Side-chain variants of a minibinder against an Oceanospirillum protein

The target was the methylated-DNA-[protein]-cysteine S-methyltransferase DNA binding domain-containing protein from Oceanospirillum.

Target sequence: MNDSPIPKQVLITSMVAQIPEGRFSTYGRIAALLPETHARQVARVLAQLPAGSTLPWHRVVNSQFKASTFGHCAEQQARLRAEGLLFDQKGRLPKDKVWPESLSTTDTQPEKFCKKISNSET

Starting binder sequence: SMKDRIFRRYIEAIARIQADYQSALREVAASGYSERMKRKLRQMLKKGLVKRKQLALNRYKREMEEADAAS

This is the structural model for those sequences.
């Protein structure tokens, strides 16, 4: 019977730190990369970052690919633009820059894709 | 001096990043997850550590350049 949960703050900040410059992610995508984690937990951890954090919190946006209205929207947009991300007329970031590129598994042939896709080297 | 404050902020950031990483490793070790999951989590935490240290270094370099331009 194992009931010692892994602290979400540590997992979430580690994953957010890995978002490449010039790319972005969403609260839900970050949560999906982590065990037993929800988008709301990701948002809470990022909202509680200490002043002066170097964590790239600005690279995490909502599910509509829009900068958050959580108190920092203009700063978040400015940082994303400085990294070369262009917003469309609805204020949305381009889908081709989302990280990870896709959360959908390769599922065209389920039994076969499991063995070959994990072997890409170099 | 301003450069001294920039350097000290960088050193403190690195120390905090390293301490957070070590604390995370202890929590993973104490968790009830399988050894396969623990290995995966440790690998992810190491990638995060490398990236967080790089981010701190990049900030330090930028702040030092700005300090040089202001002098």
């Amino acid at each position: 019977m194992n009931d010692s949960p892994i602290p979400k703050q540590v997992l979430i900040t580690s994953m957010v730190a890995q978002i490449p410059e010039g790319r972005f992610s969403t609260y839900g995508r970050i949560a999906a990369l982590l065990p037993e984690t929800h988008a709301r937990q990701v948002a809470r951890v990022l909202a509680q970052l200490p002043a002066g954090s170097t964590l790239p919190w600005h690279r995490v946006v909502n599910s509509q690919f829009k900068a958050s209205t959580f108190g920092h929207c203009a700063e978040q947009q400015a940082r994303l633009r400085a990294e070369g991300l262009l917003f469309d007329q609805k204020g949305r970031l381009p889908k081709d820059k989302v990280w990870p590129e896709s959360l959908s598994t390769t599922d065209t042939q389920p039994e076969k894709f499991c063995k070959k896709i994990s072997n890409s080297e170099t | 001096s301003m450069k001294d404050r920039i350097f000290r902020r960088y050193i403190e950031a690195i120390a905090r990043i390293q301490a957070d990483y070590q604390s995370a490793l202890r929590e993973v070790a104490a968790s009830g997850y399988s050894e396969r999951m623990k290995r995966k989590l440790r690998q992810m935490l190491k990638k995060g550590l490398v990236k967080r240290k790089q981010l701190a270094l990049n900030r330090y370099k930028r702040e030092m350049e700005e300090a040089d331009a202001a002098s």

All structures and changes in binding described here were predicted by computation, and none was checked by measurement.

The first mutant had glutamate in place of Asp20, a residue in the binder's first helix with no steady target contact. The mutation was predicted to strengthen binding, and this mutant became the baseline. Glu20 lay against target Val10, probably because its extra methylene group gave it the reach. Elsewhere, binder Leu45 gained contact with target Leu11, while binder Arg52 drew back from target Ala17.

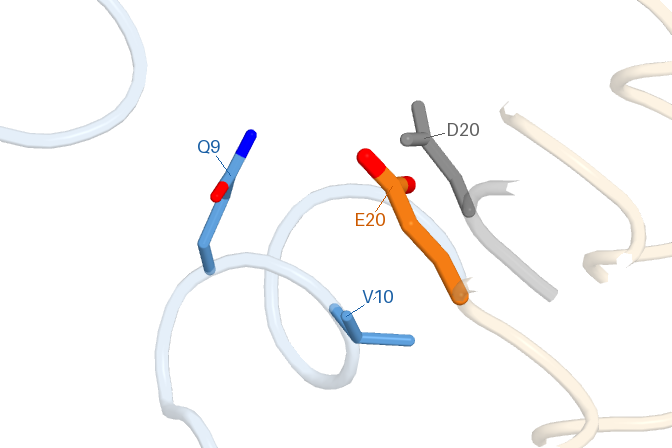
Glutamate (orange) in place of Asp20 (gray), with target Gln9 and Val10 (blue). Each close-up shows one of several predicted models, with close polar atoms joined by dashes; the text counts only contacts that most of the models share.

Serine was then put in place of Glu20, the new neighbor of target Val10. Predicted binding weakened greatly, and glutamate stayed. The mutant could not be placed reliably on the target; serine may have lacked both the length and the charge that suited this position.

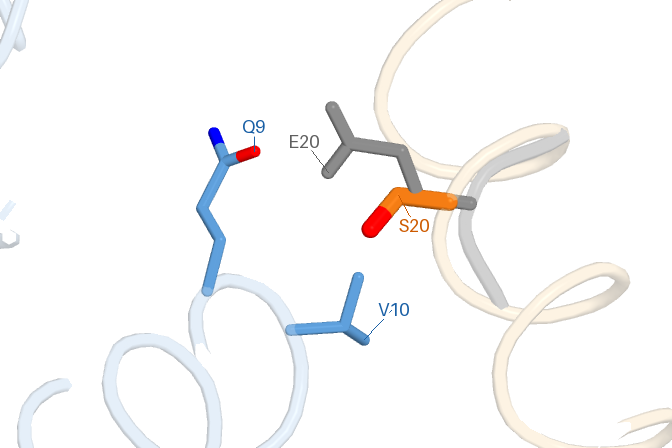
Serine in place of Glu20, overlaid on the baseline pose, with target Gln9 and Val10.

In the second helix, leucine was tried in place of Arg52, which only grazed target Thr13 and Ala17. Predicted binding was essentially unchanged, and arginine was retained. Leu52 settled against Ala17, but binder Glu20 lost its contact with target Val10, so gain and loss may have canceled.

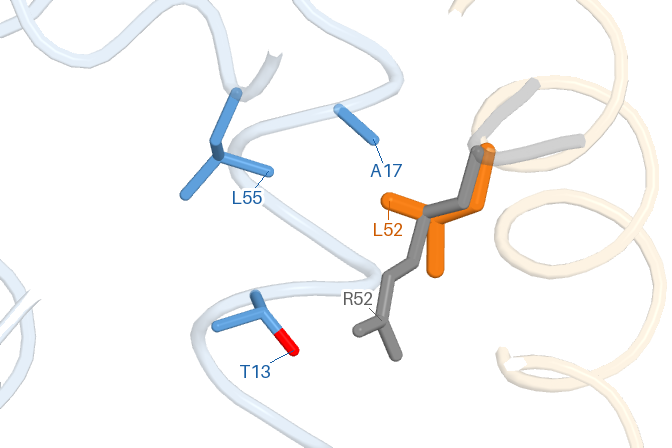
Leucine in place of Arg52, with target Thr13, Ala17 and Leu55.

One turn earlier, leucine was put in place of Gly48, which lightly touched target Ser14, Ala17 and Gln18. This was predicted to weaken binding severely and was set aside. No dependable complex emerged. Glycine lets two helices approach closely, and a bulky side chain probably held them apart.

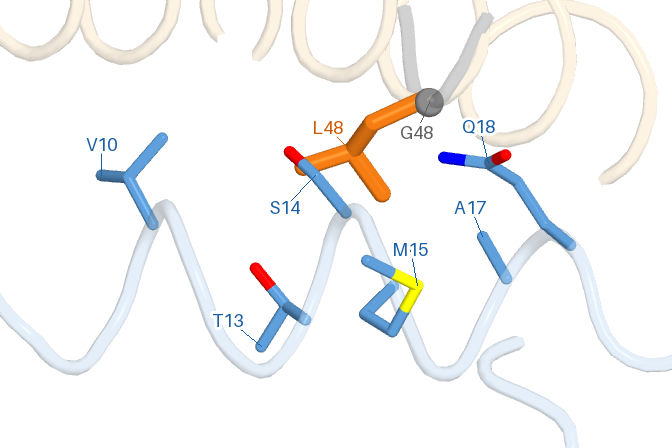
Leucine in place of Gly48, overlaid on the baseline pose, with target residues including Ser14, Ala17 and Gln18.

Another mutant carried arginine in place of Lys51, a second-helix residue resting on target Ala17 and Gln18. Binding was predicted to weaken, so lysine remained. Arg51 kept both contacts and added a hydrogen bond to the Ala17 backbone, but it also came near the positive charge of target Arg59. Repulsion may have outweighed the new bond, although several contacts elsewhere changed too.

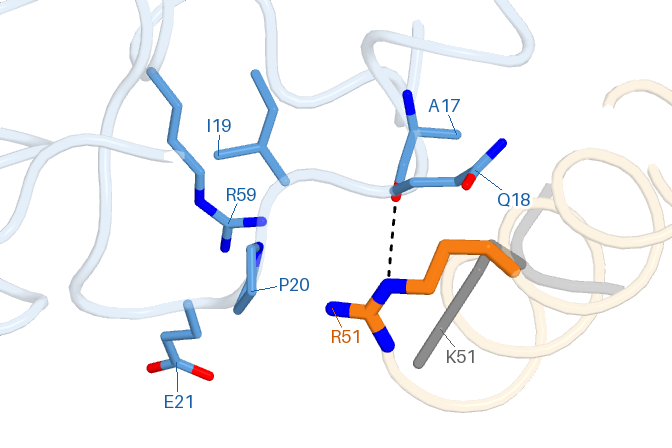
Arginine in place of Lys51, with target residues including Ala17, Gln18 and Arg59.

Alanine in place of Gly48 added just a methyl group opposite target Ser14, Ala17 and Gln18. The prediction was for much weaker binding, and the baseline stood. As with leucine, the bound arrangement was uncertain, suggesting that the gap was too narrow for even one more carbon.

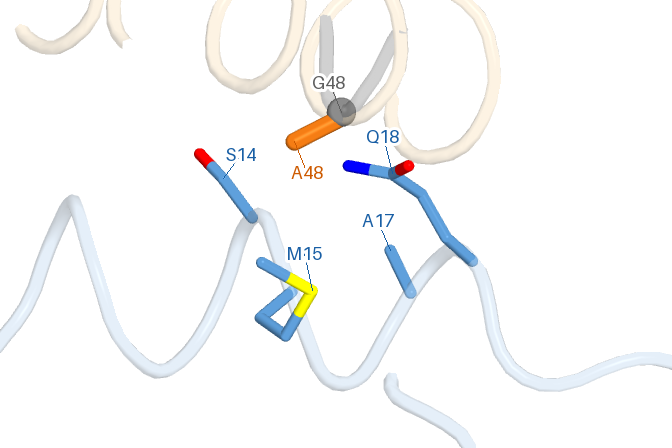
Alanine in place of Gly48, overlaid on the baseline pose, with target Ser14, Met15, Ala17 and Gln18.

In the first helix, tryptophan was put in place of Ala24, whose methyl group sat against target Val10. The mutation was predicted to weaken binding sharply and was dropped. There was no reliable fit to examine, but the large indole ring had probably overfilled a space suited to alanine.

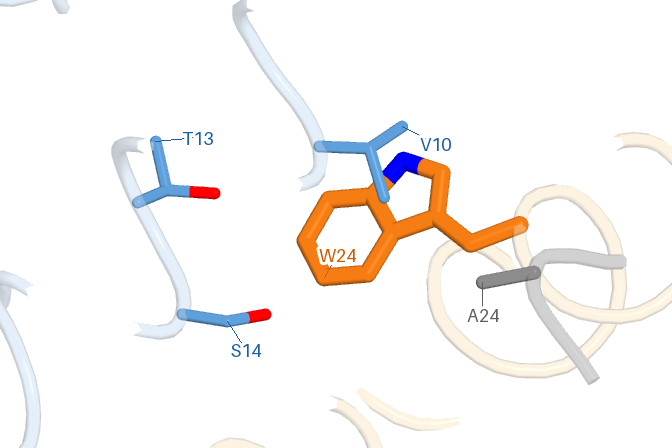
Tryptophan in place of Ala24, with target Val10, Thr13 and Ser14.

Next came lysine in place of binder Leu55, which contacted target Thr54 from the second helix. A large loss of binding strength was predicted, and lysine was not adopted. The binder found no well-defined position. A flexible, charged side chain was plausibly a poor substitute for a broad nonpolar surface against this target loop.

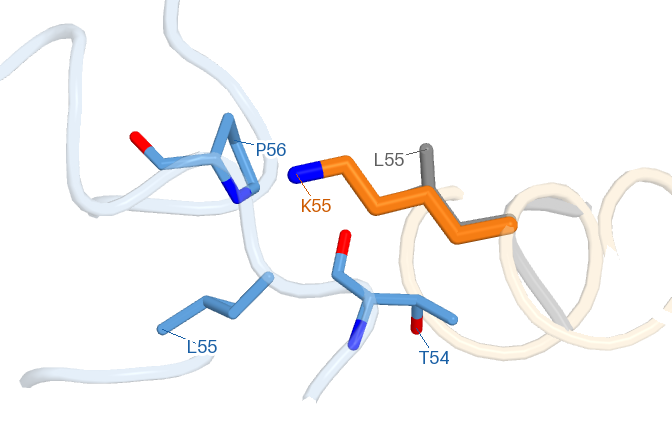
Lysine in place of binder Leu55, overlaid on the baseline pose, with the target's Thr54, Leu55 and Pro56.

Serine in place of Gly48 presented a small polar group to target Ser14, Ala17 and Gln18. It was predicted to weaken binding greatly, and glycine was kept. Again no trustworthy complex formed. Since leucine, alanine and serine had fared alike, lack of room seemed a likelier cause than polarity.

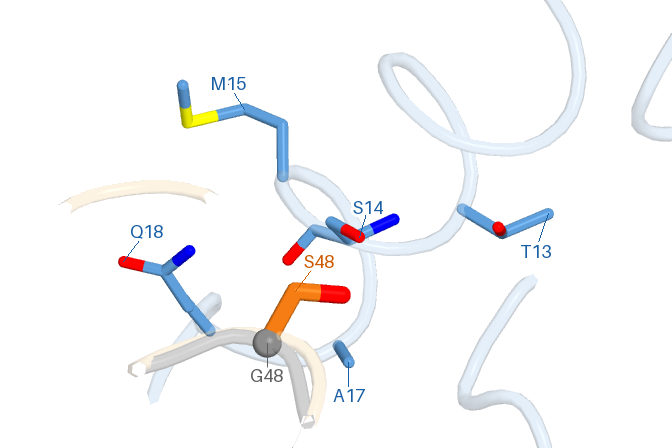
Serine in place of Gly48, overlaid on the baseline pose, with target residues including Ser14, Ala17 and Gln18.

Valine was tried in place of binder Leu55, beside target Thr54. Predicted binding fell steeply, leaving the baseline as it was. The mutant had no clear placement on the target. Nonpolar character alone was apparently insufficient, perhaps because valine was too short to reach the loop or less suited to a helix.

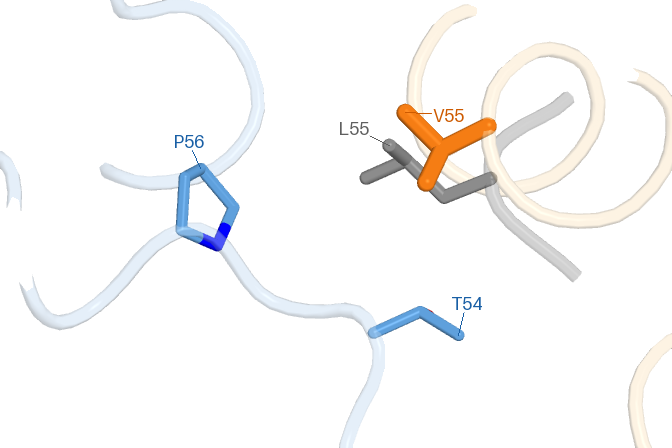
Valine in place of binder Leu55, with target Thr54 and Pro56.

Phenylalanine was put in place of Met44, a second-helix residue that nestled among target Leu11, Ser14 and Met15 and made a backbone hydrogen bond with target Gln18. The mutation was predicted to weaken binding and was not kept. Phe44 held the same packing partners and reached target Phe113, but the binder shifted, losing the hydrogen bond and contacts with target Pro35. The rigid ring probably could not adapt to the site as flexible methionine had.

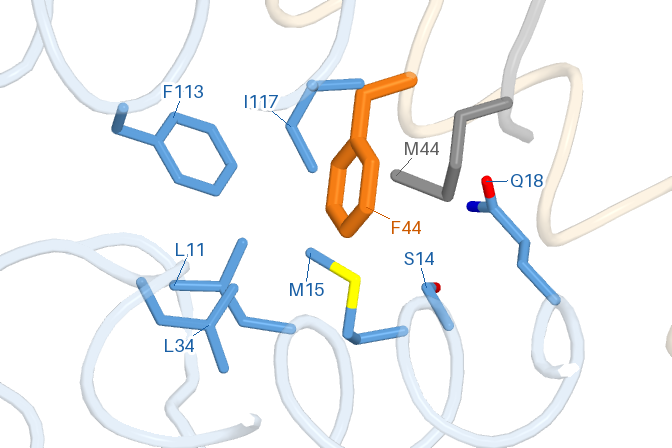
Phenylalanine in place of Met44, with target residues including Leu11, Ser14, Met15, Gln18 and Phe113.

The adjacent position received isoleucine in place of Leu45, which lay against target Leu11. Weaker binding was predicted, and leucine stayed. Ile45 still touched Leu11, yet the binder moved on the target. The contacts did not explain the loss, though branching nearer the backbone may have disturbed the fit.

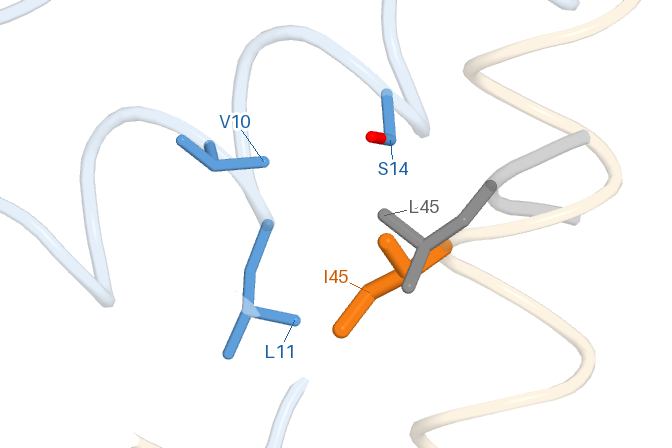
Isoleucine in place of Leu45, with target Val10, Leu11 and Ser14.

Tyrosine was then put in place of Glu27, a first-helix residue lying along target Pro5, Ile6 and Pro7. This was predicted to strengthen binding greatly, and Tyr27 joined Glu20 in the baseline. Its partners were the same, so the contacts alone did not account for the gain. An aromatic face probably suited this nonpolar, proline-rich stretch better than a carboxylate, which is costly to remove from water.

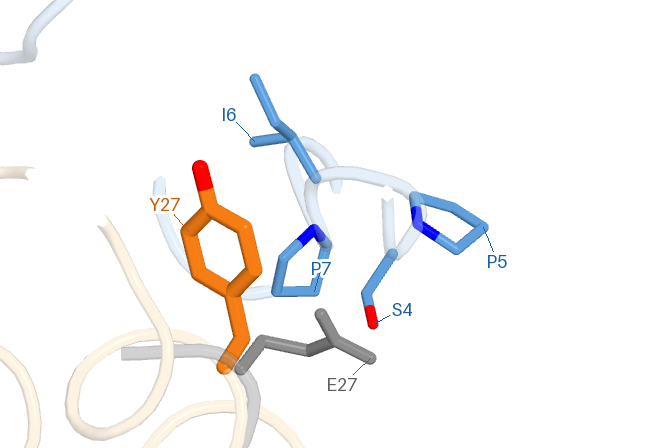
Tyrosine in place of Glu27, with target Ser4, Pro5, Ile6 and Pro7.

The following mutant had tyrosine in place of binder Leu55, which in this baseline only brushed target Thr54 and Pro56. Binding was predicted to strengthen, and the mutation was carried forward. Tyr55 pressed against target Ala17 and Pro56 and formed hydrogen bonds with the Ala17 backbone and target Arg59. A long ring tipped with a hydroxyl group apparently combined packing and polar bonding in a way that leucine, valine and lysine could not.

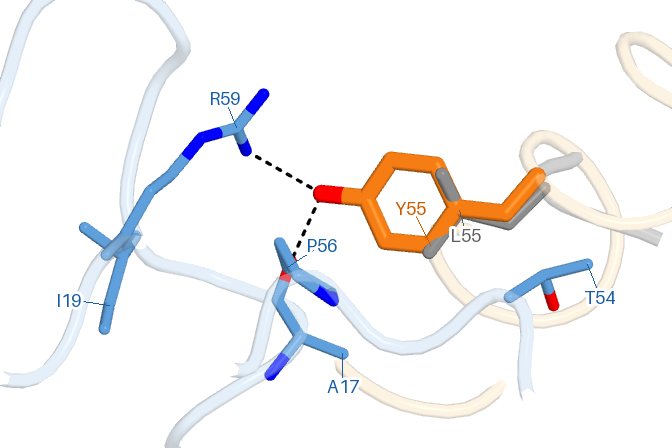
Tyrosine in place of binder Leu55, with target Ala17, Ile19, Thr54, Pro56 and Arg59.

Early in the second helix, valine was put in place of Leu41, which leaned on target Pro35. The mutation was predicted to weaken binding substantially and was discarded. Val41 merely grazed target Leu11, and Tyr33 in the binder's loop lost its hydrogen bond to target Glu36. The shorter side chain probably left this end of the interface poorly supported.

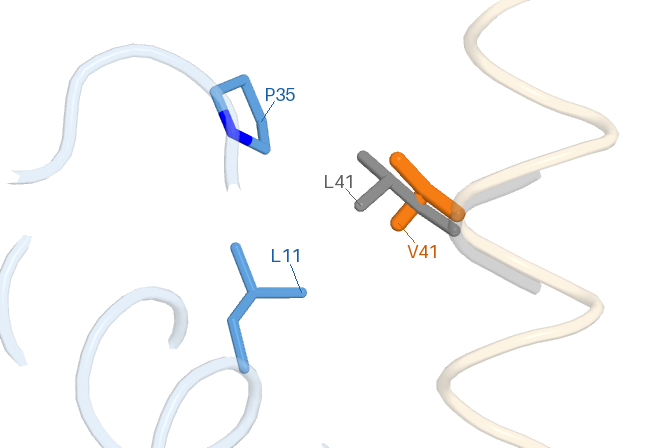
Valine in place of Leu41, with target Leu11 and Pro35.

Isoleucine was tried in place of the neighboring Lys40, which had no lasting contact with the target. No appreciable change in binding was predicted, so the baseline kept lysine. Ile40 reached target Glu111 and Cys114, while binder Met37 parted from target Pro35. The added contacts near the target's C-terminus may have been worth little, or been offset by that loss.

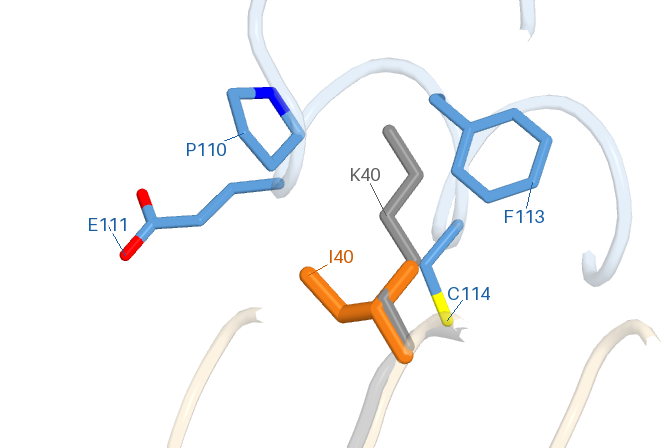
Isoleucine in place of Lys40, with the baseline overlaid on the mutant's pose, beside target Pro110, Glu111, Phe113 and Cys114.

Phenylalanine in place of Leu41 brought a larger side chain to the contact with target Pro35. Predicted binding was much weaker, and leucine was retained. Phe41 touched target Ile6 as well as Pro35, but the binder shifted, and its Tyr33, Met37 and Leu45 lost their respective contacts with target Glu36, Pro35 and Leu11. Together with the valine result, this suggested a site closely matched to leucine's size and shape.

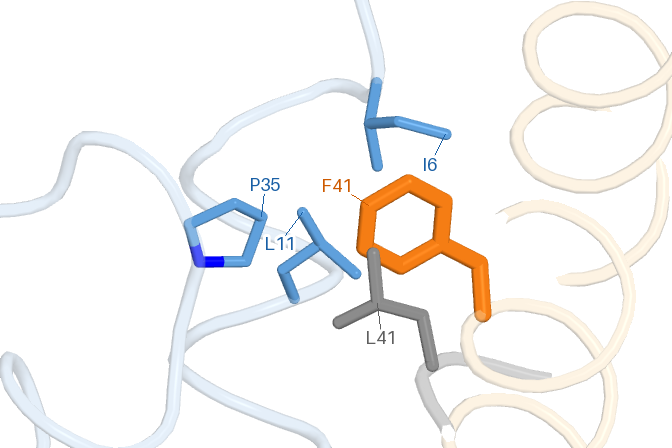
Phenylalanine in place of Leu41, with target Ile6, Leu11 and Pro35.

Glutamate was put in place of Leu45, the second-helix partner of target Leu11. It was predicted to weaken binding severely and was not taken up. No credible bound arrangement remained, probably because a charge had been pushed into a nonpolar contact already sensitive to shape.

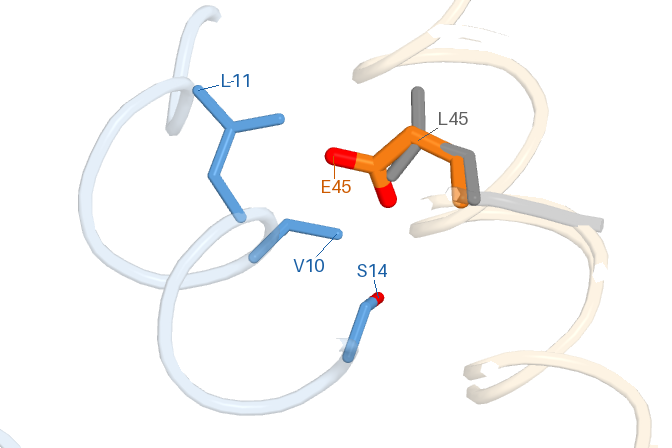
Glutamate in place of Leu45, overlaid on the baseline pose, with target Val10, Leu11 and Ser14.

The best design of the series had glutamate in place of Asp20 and tyrosine in place of both Glu27 and Leu55. It was predicted to bind far more strongly than the starting binder, and its interface was modelled with confidence.

Final binder sequence: SMKDRIFRRYIEAIARIQAEYQSALRYVAASGYSERMKRKLRQMLKKGLVKRKQYALNRYKREMEEADAAS

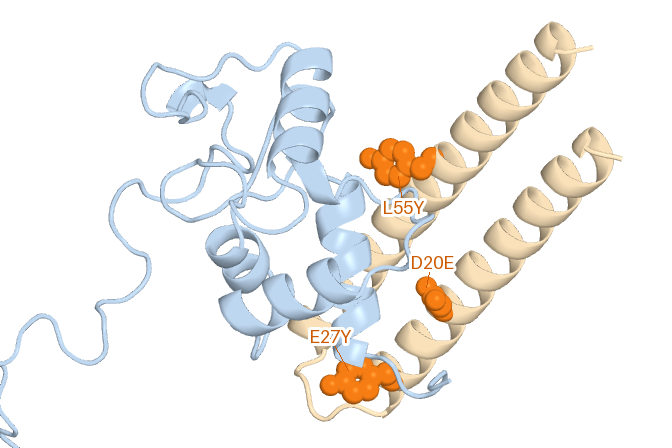
The final complex, with the target pale blue, the binder pale orange and the side chains that differ from the start as orange spheres.

Overall, the predictions favored a binder with tyrosine beside the target's prolines: Tyr27 on target Pro7, and Tyr55 on target Pro56 with hydrogen bonds to target Ala17 and Arg59. Along the intervening target helix they favored a close fit, with the reach of Glu20 and the small Ala24 at target Val10, flexible Met44 among target Leu11, Ser14 and Met15, Leu45 on target Leu11, and glycine at position 48. Leu41 suited target Pro35, next to the hydrogen bond from binder Tyr33 to target Glu36, and lysine was preferred to arginine at position 51. The changes to avoid, by these predictions, were added side chains at binder position 48, great bulk at 24, phenylalanine at 41 or 44, short side chains at 20, 41 or 55, isoleucine or glutamate at 45, and lysine at 55. Extra nonpolar contact at positions 40 and 52 brought no predicted benefit.